Side-chain edits to an antibody Fv against a phage tail assembly protein

The target is a phage tail assembly protein from Bacillota, or possibly one domain of it. The antibody's modelled site covers the target's N-terminal stretch, a helix near the other end of the chain, and the C-terminus.

Target sequence: MPQSNEYLIQFKKPYTFEGNEHTEVDLSNLENLTTGDLIRADGQFGESGQFAVMNEMTTGYACILAAKATGKPVEFFQQLPAVEGVKVKRVVMGFFNA

Starting Fv: VH: QVQLVQSGAEVKKPGASVKVSCKAFGYTFTRRYIHWVRQAPGQGLEWVGWIHPRNGNTNYAQKFQGRVTMTRDTSISTAYMELSRLRSDDTAVYYCARFHVIDGLLDIWGQGTMVTVSS VL: DIQMTQSPSSVSASVGDRVTIACRASESILDSLNWYQQRPGKAPQLLIYAADRLESGVPSRFSGSGSGTDFTLTINSLQPEDFATYYCQQEDDGRITFGGGTKLEIK

Here is the predicted structure of the unmutated complex.
């Protein structure tokens, strides 16, 4: 059944990152990001060599914001299986469009 | 406990407008997108668009651009869909539904509002 | 927009039969395919999400499968309450597309 917490992504299968298993990730701290966090995310996205007309609509930018919201390394999100990564993008983009 | 309750049936003439309401109960109205979906008699489901109640942002299917307006009143937890310049092929049941972002689905549906457009 | 092609458009079956309904997406949607059941005169209700996850209260005779572009809903041992219309659905960047529907009628 779908999770009622709109920021809590429960993985379909356990995800191993740096030797540890993870079953979920909670993106609720997106609500606590500051303008400064967004400015730093824009800078980080540009330094990665990625290019987009609208940063906030890219998977790469979504991973950077998810990392800032959770305190996890950006690689945590970049290495997710695609079926889970798309959920991260939905939550981040949904946050910006709200 | 969680539900969406829609306004009653409407009969309209071509060229008129209709405004359907959708009142939310049992959850925080401003935290979830509301989508509108219609269904002509004997036909399938057709997506109309969405509104996010927190800031009023909307996104409409191209077919409805320029004719549909979605609004909300957060003080009474109510979303609205207005369709203008009605024509007979707008005759349908109009549903509001609550969106679940993570799984990209509509988890709670209103009961539907029949809009009949006839000359 | 991603197009959803659903087949068959209708099927006649008897109580106890096994029925399979297909849904095809015009491009890969990974596992992001949802199924709804709609009884006559009622709003649609979520049946299956993420291709193969049953919603709470859905009987185990319902199952979903598939990934990428091709998806299947299977109903084993049909019951009288299963005669309804079934829709598949996907979402991409907030935009929703439904399949054309499959009406399941009693033979």
């Amino acid at each position: 059944m779908p999770q009622s917490n709109e920021y809590l992504i429960q993985f379909k299968k356990p995800y191993t990152f740096e030797g540890n298993e993870h079953t979920e990730v909670d993106l609720s701290n997106l609500e606590n990001l500051t303008t400064g966090d967004l400015i730093r995310a824009d800078g980080q996205f540009g330094e990665s060599g990625q290019f987009a007309v609208m940063n906030e609509m890219t998977t790469g930018y979504a991973c950077i914001l998810a990392a800032k919201a959770t305190g996890k390394p950006v690689e945590f999100f970049q290495q997710l299986p695609a079926v889970e990564g798309v959920k991260v993008k939905r939550v981040v983009m949904g946050f910006f469009n709200a | 406990q969680v539900q969406l309750v829609q306004s009653g049936a409407e009969v309209k003439k071509p060229g008129a407008s209709v405004k359907v309401s959708c009142k939310a109960f049992g959850y925080t109205f401003t935290r979830r997108y509301i989508h509108w979906v219609r269904q002509a008699p004997g036909q399938g489901l057709e997506w109309v668009g969405w509104i996010h109640p927190r800031n009023g942002n909307t996104n409409y299917a191209q077919k409805f651009q320029g004719r549909v307006t979605m609004t909300r009143d957060t003080s009474i937890s109510t979303a609205y869909m207005e369709l203008s310049r009605l024509r007979s092929d707008d005759t349908a049941v109009y549903y509001c539904a609550r969106f679940h972002v993570i799984d990209g689905l509509l988890d709670i549906w209103g009961q539907g509002t029949m809009v009949t457009v006839s000359s | 927009d991603i197009q959803m092609t659903q087949s068959p458009s209708s099927v006649s079956a008897s109580v106890g039969d096994r029925v399979t309904i297909a849904c095809r997406a015009s491009e890969s949607i990974l596992d992001s395919l949802n199924w709804y059941q709609q009884r006559p005169g009622k709003a649609p209700q979520l049946l299956i999400y993420a291709a193969d996850r049953l919603e709470s209260g859905v009987p185990s005779r319902f199952s979903g499968s598939g990934s990428g572009t091709d998806f299947t809903l299977t109903i084993n041992s049909l019951q009288p309450e299963d005669f309804a219309t079934y829709y598949c659905q996907q979402e991409d960047d907030g935009r929703i597309t439904f399949g054309g529907g499959t009406k399941l009628e009693i033979k």

Every structure and effect described here comes from a model's prediction, not from measurement. Antibody residues are labelled heavy or light and numbered sequentially along each chain, while unlabelled residues belong to the target. Each variant is built on the current lead, initially the starting Fv, and compared with it.

1. Light R53L changes a CDR-L2 arginine that lies against target K12 and hydrogen-bonds to its backbone. With this edit in place, predicted binding is stronger than for the starting Fv, and the variant becomes the current lead. Leucine gives up the hydrogen bond but still rests on K12. The likely gain is the removal of a positive charge from beside the lysine.

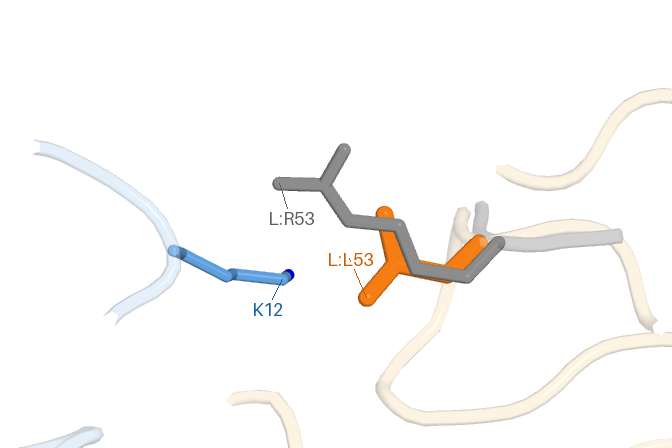
Light R53L beside K12, with the old side chain in gray, the new one in orange and the target in blue. Each close-up shows one of several predicted models, with close polar atoms joined by dashes; some don't hold up in repeat predictions, and the text doesn't count them.

2. Heavy H52R replaces a CDR-H2 histidine that sits against the terminal A98. For this edit, the model expects binding to fall, so the histidine stays. Arginine hydrogen-bonds to the backbone of G94 and N97, but heavy N57 loses its bond to N97, and packing is lost between heavy Y33 and G94 and between heavy V101 and V91. The longer side chain probably unseats its neighbours.

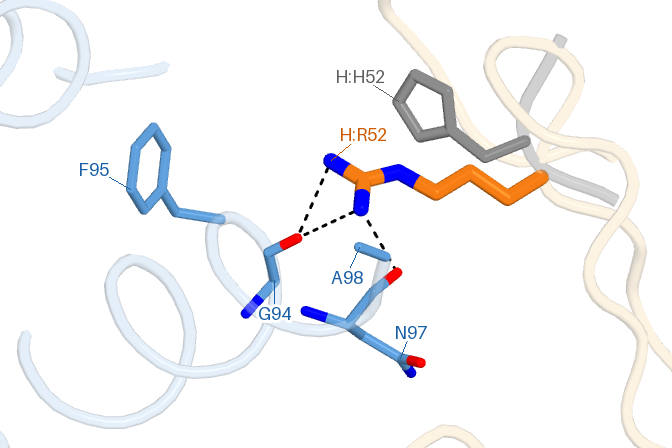
Heavy H52R with target G94, F95, N97 and A98.

3. Heavy I102V shortens a CDR-H3 residue that contacts E6, L8, I9 and K87 and bonds to R90 through its own backbone. The variant is predicted to perform on par with the current lead and is not kept. Valine retains I9, K87 and the backbone bond, which suggests that the extra reach to E6 and L8 adds little.

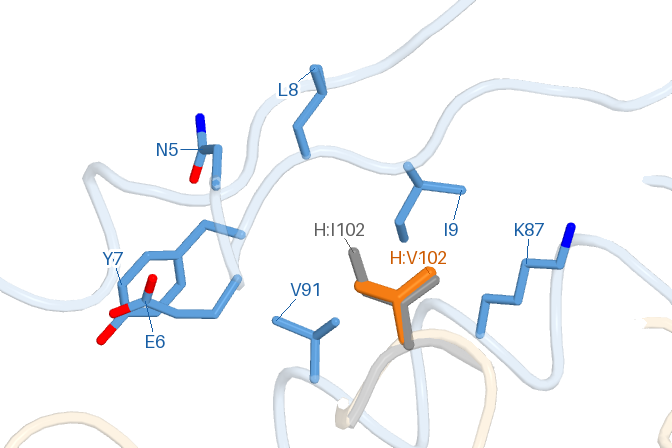
Heavy I102V among target E6, L8, I9, K87 and V91.

4. Heavy H100N swaps out a CDR-H3 histidine resting on P2. The computed comparison with the current lead comes out even, and histidine is retained. Asparagine hydrogen-bonds to the Q3 backbone instead, plausibly trading one modest contact for another.

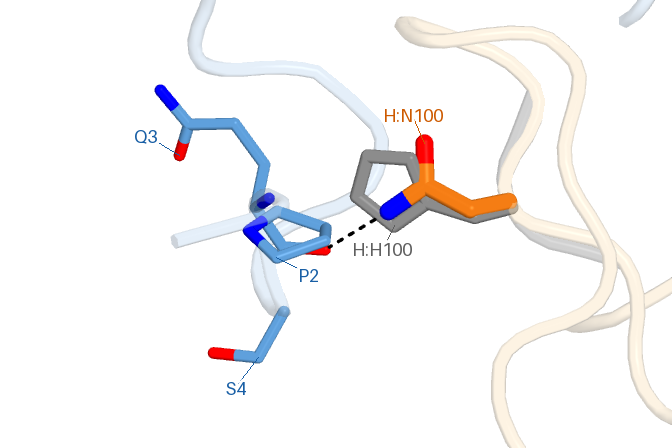
Heavy H100N near target P2, Q3 and S4.

5. Heavy R31N alters a CDR-H1 arginine that only grazes E6. With asparagine in place, modelled binding is about the same, so the lead is unchanged. The new side chain is just as peripheral, which may explain the result. A bond gained between heavy N55 and the N97 backbone brings no evident benefit.

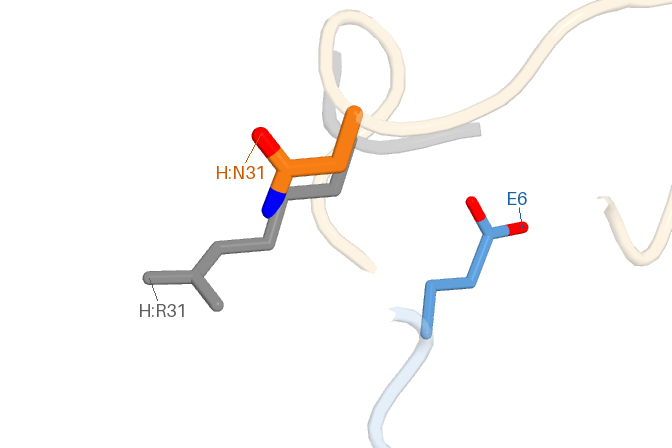
Heavy R31N and target E6.

6. Light S32D puts an acid where a CDR-L1 serine hydrogen-bonds to R90. The model expects binding to drop, and the edit is discarded. Aspartate forms a salt bridge with R90, but light E91 loses its own. Crowding two acids around that arginine seems to cost more than is recovered by new backbone bonds from heavy V101 to R90 and from heavy N55 to N97.

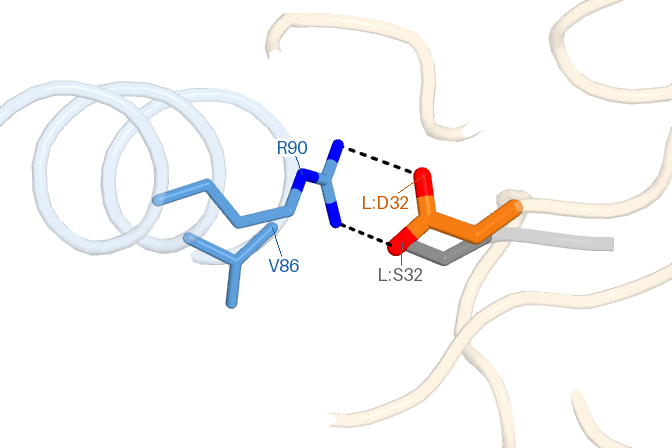
Light S32D with target V86 and R90.

7. Heavy N57Q lengthens a CDR-H2 amide that hydrogen-bonds to the N97 backbone. Against the target, this variant is predicted to do worse than the current lead, so asparagine remains. Glutamine hardly engages N97, heavy Y33 loses its bond and packing with G94, and heavy V101 comes off V91. Since the functional group is the same, length is the likely problem.

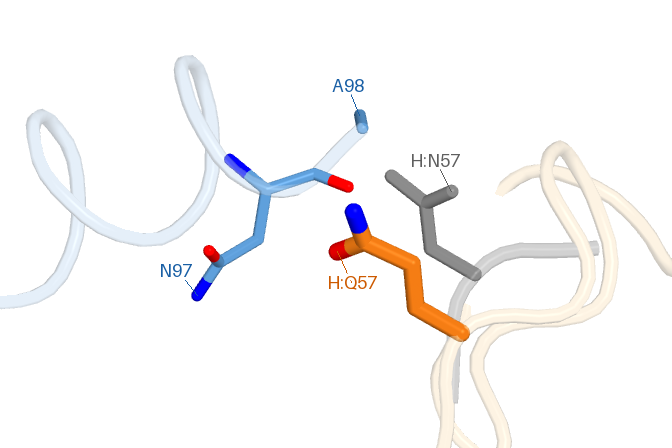
Heavy N57Q beside target N97 and A98.

8. Light E55L replaces a CDR-L2 glutamate in marginal contact with M1 and P2. Set against the current lead, it is computed to be equivalent and is not adopted. Leucine does settle against both residues, and heavy N55 gains a bond to the N97 backbone. Heavy V101 loses contact with V91, however, which may cancel those gains.

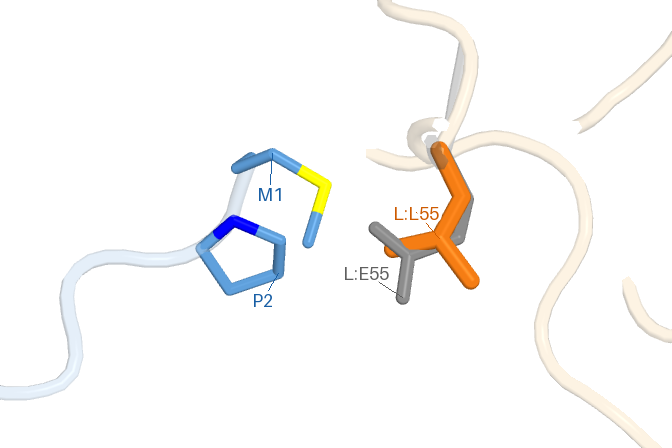
Light E55L with target M1 and P2.

9. Light E55S puts a small polar residue in place of the same glutamate at the edge of M1 and P2. With serine there, predicted binding matches the current lead, which stands. Serine also just brushes the pair, and the heavy N55 bond to N97 appears again. Simply removing the charge is apparently not enough to help.

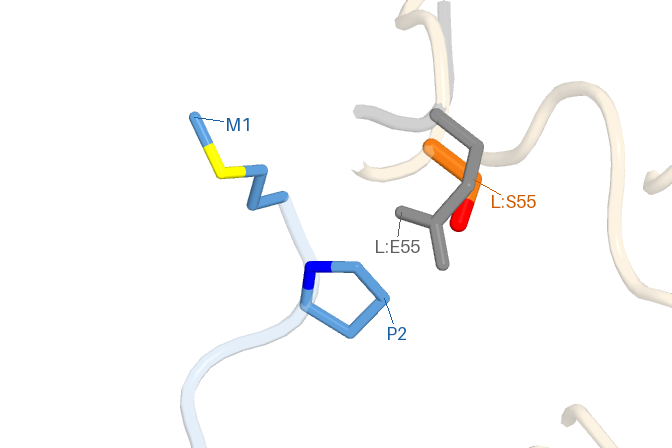
Light E55S with target M1 and P2.

10. Heavy D103Y changes a CDR-H3 aspartate that makes only glancing contact with K87 and R90. For this edit, the model expects binding to rise, and it joins light R53L in the current lead. Tyrosine lies against M1 and K87. Heavy H100 and heavy L105 also close onto M1, and light E55 bonds to its backbone. The ring probably fills space that aspartate leaves open and helps seat the target's N-terminus.

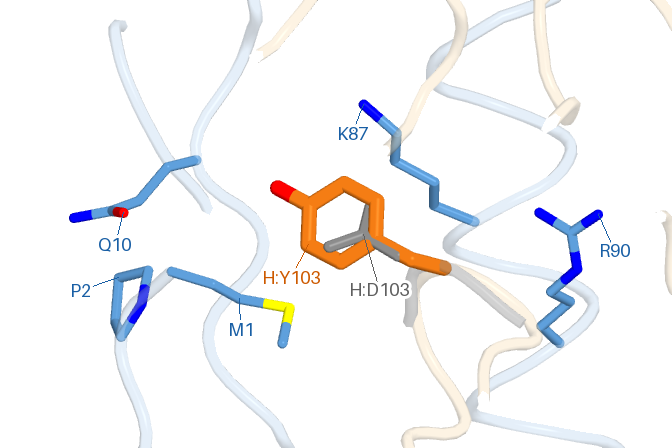
Heavy D103Y among target M1, P2, Q10, K87 and R90.

11. Heavy R32K exchanges a CDR-H1 arginine that forms a salt bridge with E6. The variant performs level with the current lead in the prediction and is left aside. Lysine keeps the bridge and also packs against E6, so either positive side chain seems adequate.

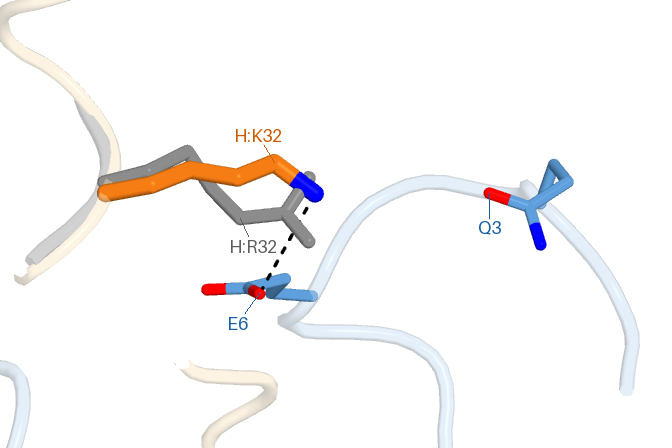
Heavy R32K near target Q3 and E6.

12. Light S56F enlarges a CDR-L2 serine that scarcely reaches M1. The modelled comparison is a tie, and serine stays. Phenylalanine does make contact with M1, and the contacts do not explain why that brings no gain.

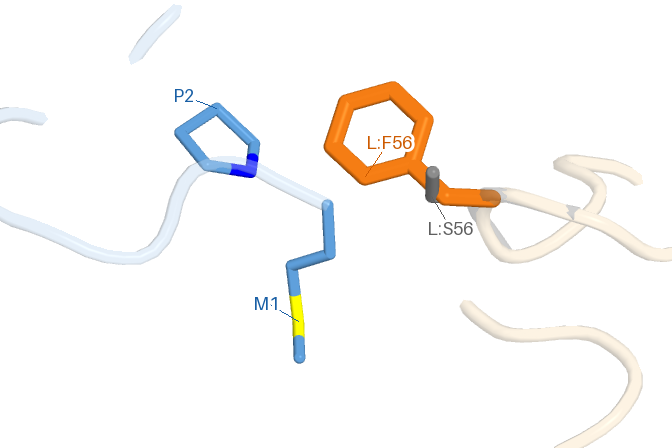
Light S56F beside target M1 and P2.

13. Heavy G104R adds a side chain to a CDR-H3 glycine that skims R90. With arginine in place, predicted binding is far weaker than for the current lead, and the edit is dropped. It presses a positive charge against R90, while heavy Y33 loses its hold on G94 and heavy N55 its bond to A98. Repulsion and bulk probably combine to shift the target's helix, and losing glycine's flexibility may contribute.

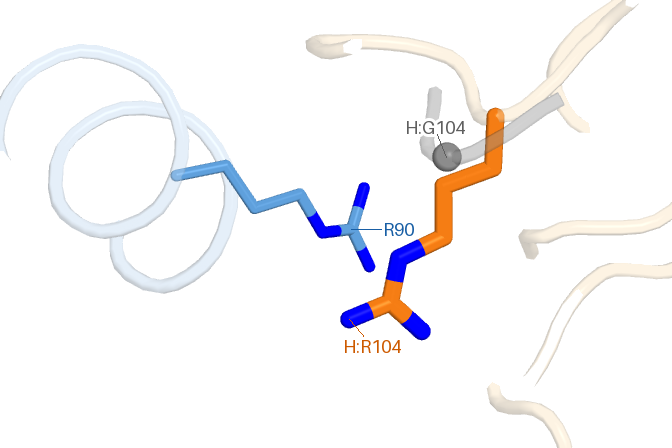
Heavy G104R and target R90.

14. Light A50G trims a CDR-L2 alanine whose backbone hydrogen-bonds to K12. The model expects binding to hold, and the lead keeps alanine. The bond survives, presumably because it needs no side chain. Elsewhere, R90 exchanges a bond to the heavy I102 backbone for one to the light E91 backbone.

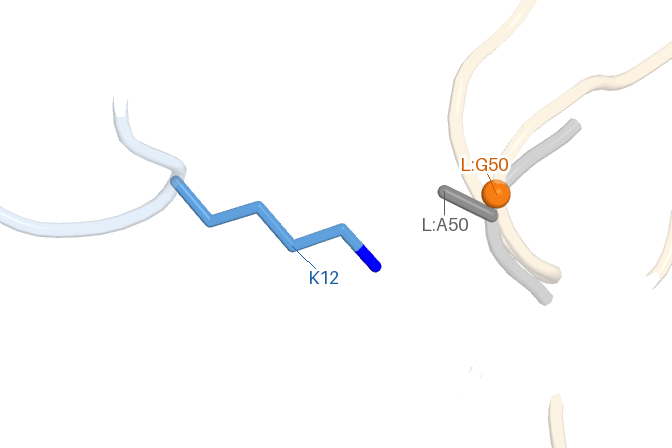
Light A50G and target K12.

15. Light L53F puts an aromatic ring where the leucine from variant 1 rests on K12. The variant is predicted to fare worse than the current lead, so leucine is retained. Phenylalanine touches K12 too, leaving no clear explanation in the contacts. A larger, flatter side chain may simply fit less well.

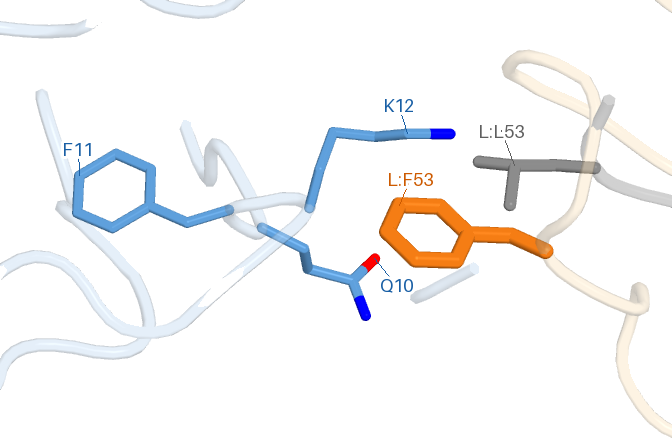
Light L53F with target Q10, F11 and K12.

16. Light E55I returns to the CDR-L2 glutamate, which now hydrogen-bonds to the M1 backbone. Compared with the current lead, it is computed to be better, and the edit is kept. Isoleucine nestles against M1 and P2. Heavy H100 moves from M1 to P2 and bonds to the Q3 backbone, and the heavy V101 backbone bonds to E6. Meanwhile, heavy Y103 leaves M1 and heavy I102 loses its bond to R90. Leucine reaches the same target pair without benefit in variant 8, so hydrophobicity alone is an incomplete explanation. Isoleucine's branching may fit better, or heavy Y103, absent from variants 8 and 9, may change what this position can offer.

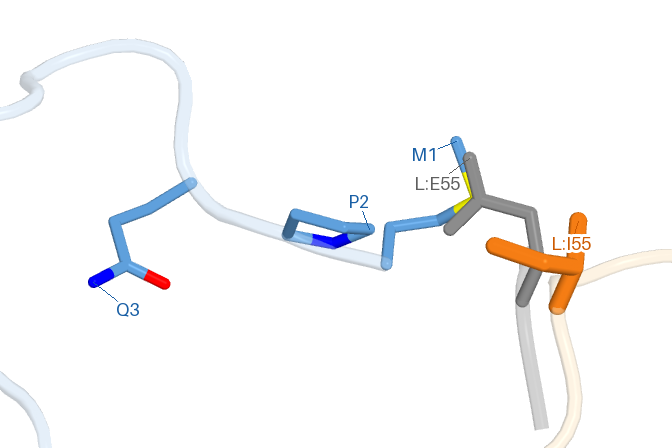
Light E55I with target M1, P2 and Q3.

The best design overall carries light R53L, heavy D103Y and light E55I. It is predicted to bind far better than the starting Fv, and its interface is modelled with confidence.

Final Fv: VH: QVQLVQSGAEVKKPGASVKVSCKAFGYTFTRRYIHWVRQAPGQGLEWVGWIHPRNGNTNYAQKFQGRVTMTRDTSISTAYMELSRLRSDDTAVYYCARFHVIYGLLDIWGQGTMVTVSS VL: DIQMTQSPSSVSASVGDRVTIACRASESILDSLNWYQQRPGKAPQLLIYAADLLISGVPSRFSGSGSGTDFTLTINSLQPEDFATYYCQQEDDGRITFGGGTKLEIK

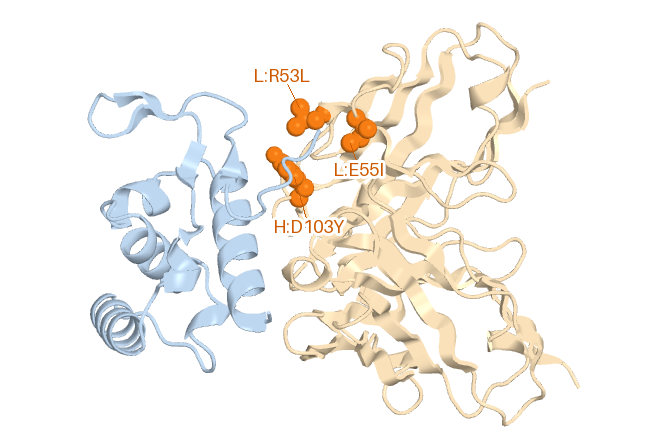
The whole final complex, with the target in pale blue, the antibody in pale orange and the side chains that differ from the start as orange spheres.

So what does this target want? Around its N-terminal stretch, the predictions favor uncharged packing: isoleucine at light 55 and tyrosine at light 49 against M1 and P2, tyrosine at heavy 103 between P2 and K87, and isoleucine or valine at heavy 102 against I9 and K87. They favor leucine at light 53 beside K12, whose charge is met by light D31 and light D52, and either arginine or lysine at heavy 32 for E6. Along the helix and C-terminus, the modelled interface rests on light S32 and light E91 at R90, with glycine nearby at heavy 104, and on heavy Y33, heavy H52, heavy N55 and heavy N57 at G94, N97 and A98. For positions that are never edited, the evidence is the modelled contacts alone.

The predictions argue against positive charge next to K12 or R90, an extra acid competing for R90, phenylalanine at light 53, and longer side chains at heavy 52 or heavy 57. A new contact is worth judging alongside what its neighbours lose.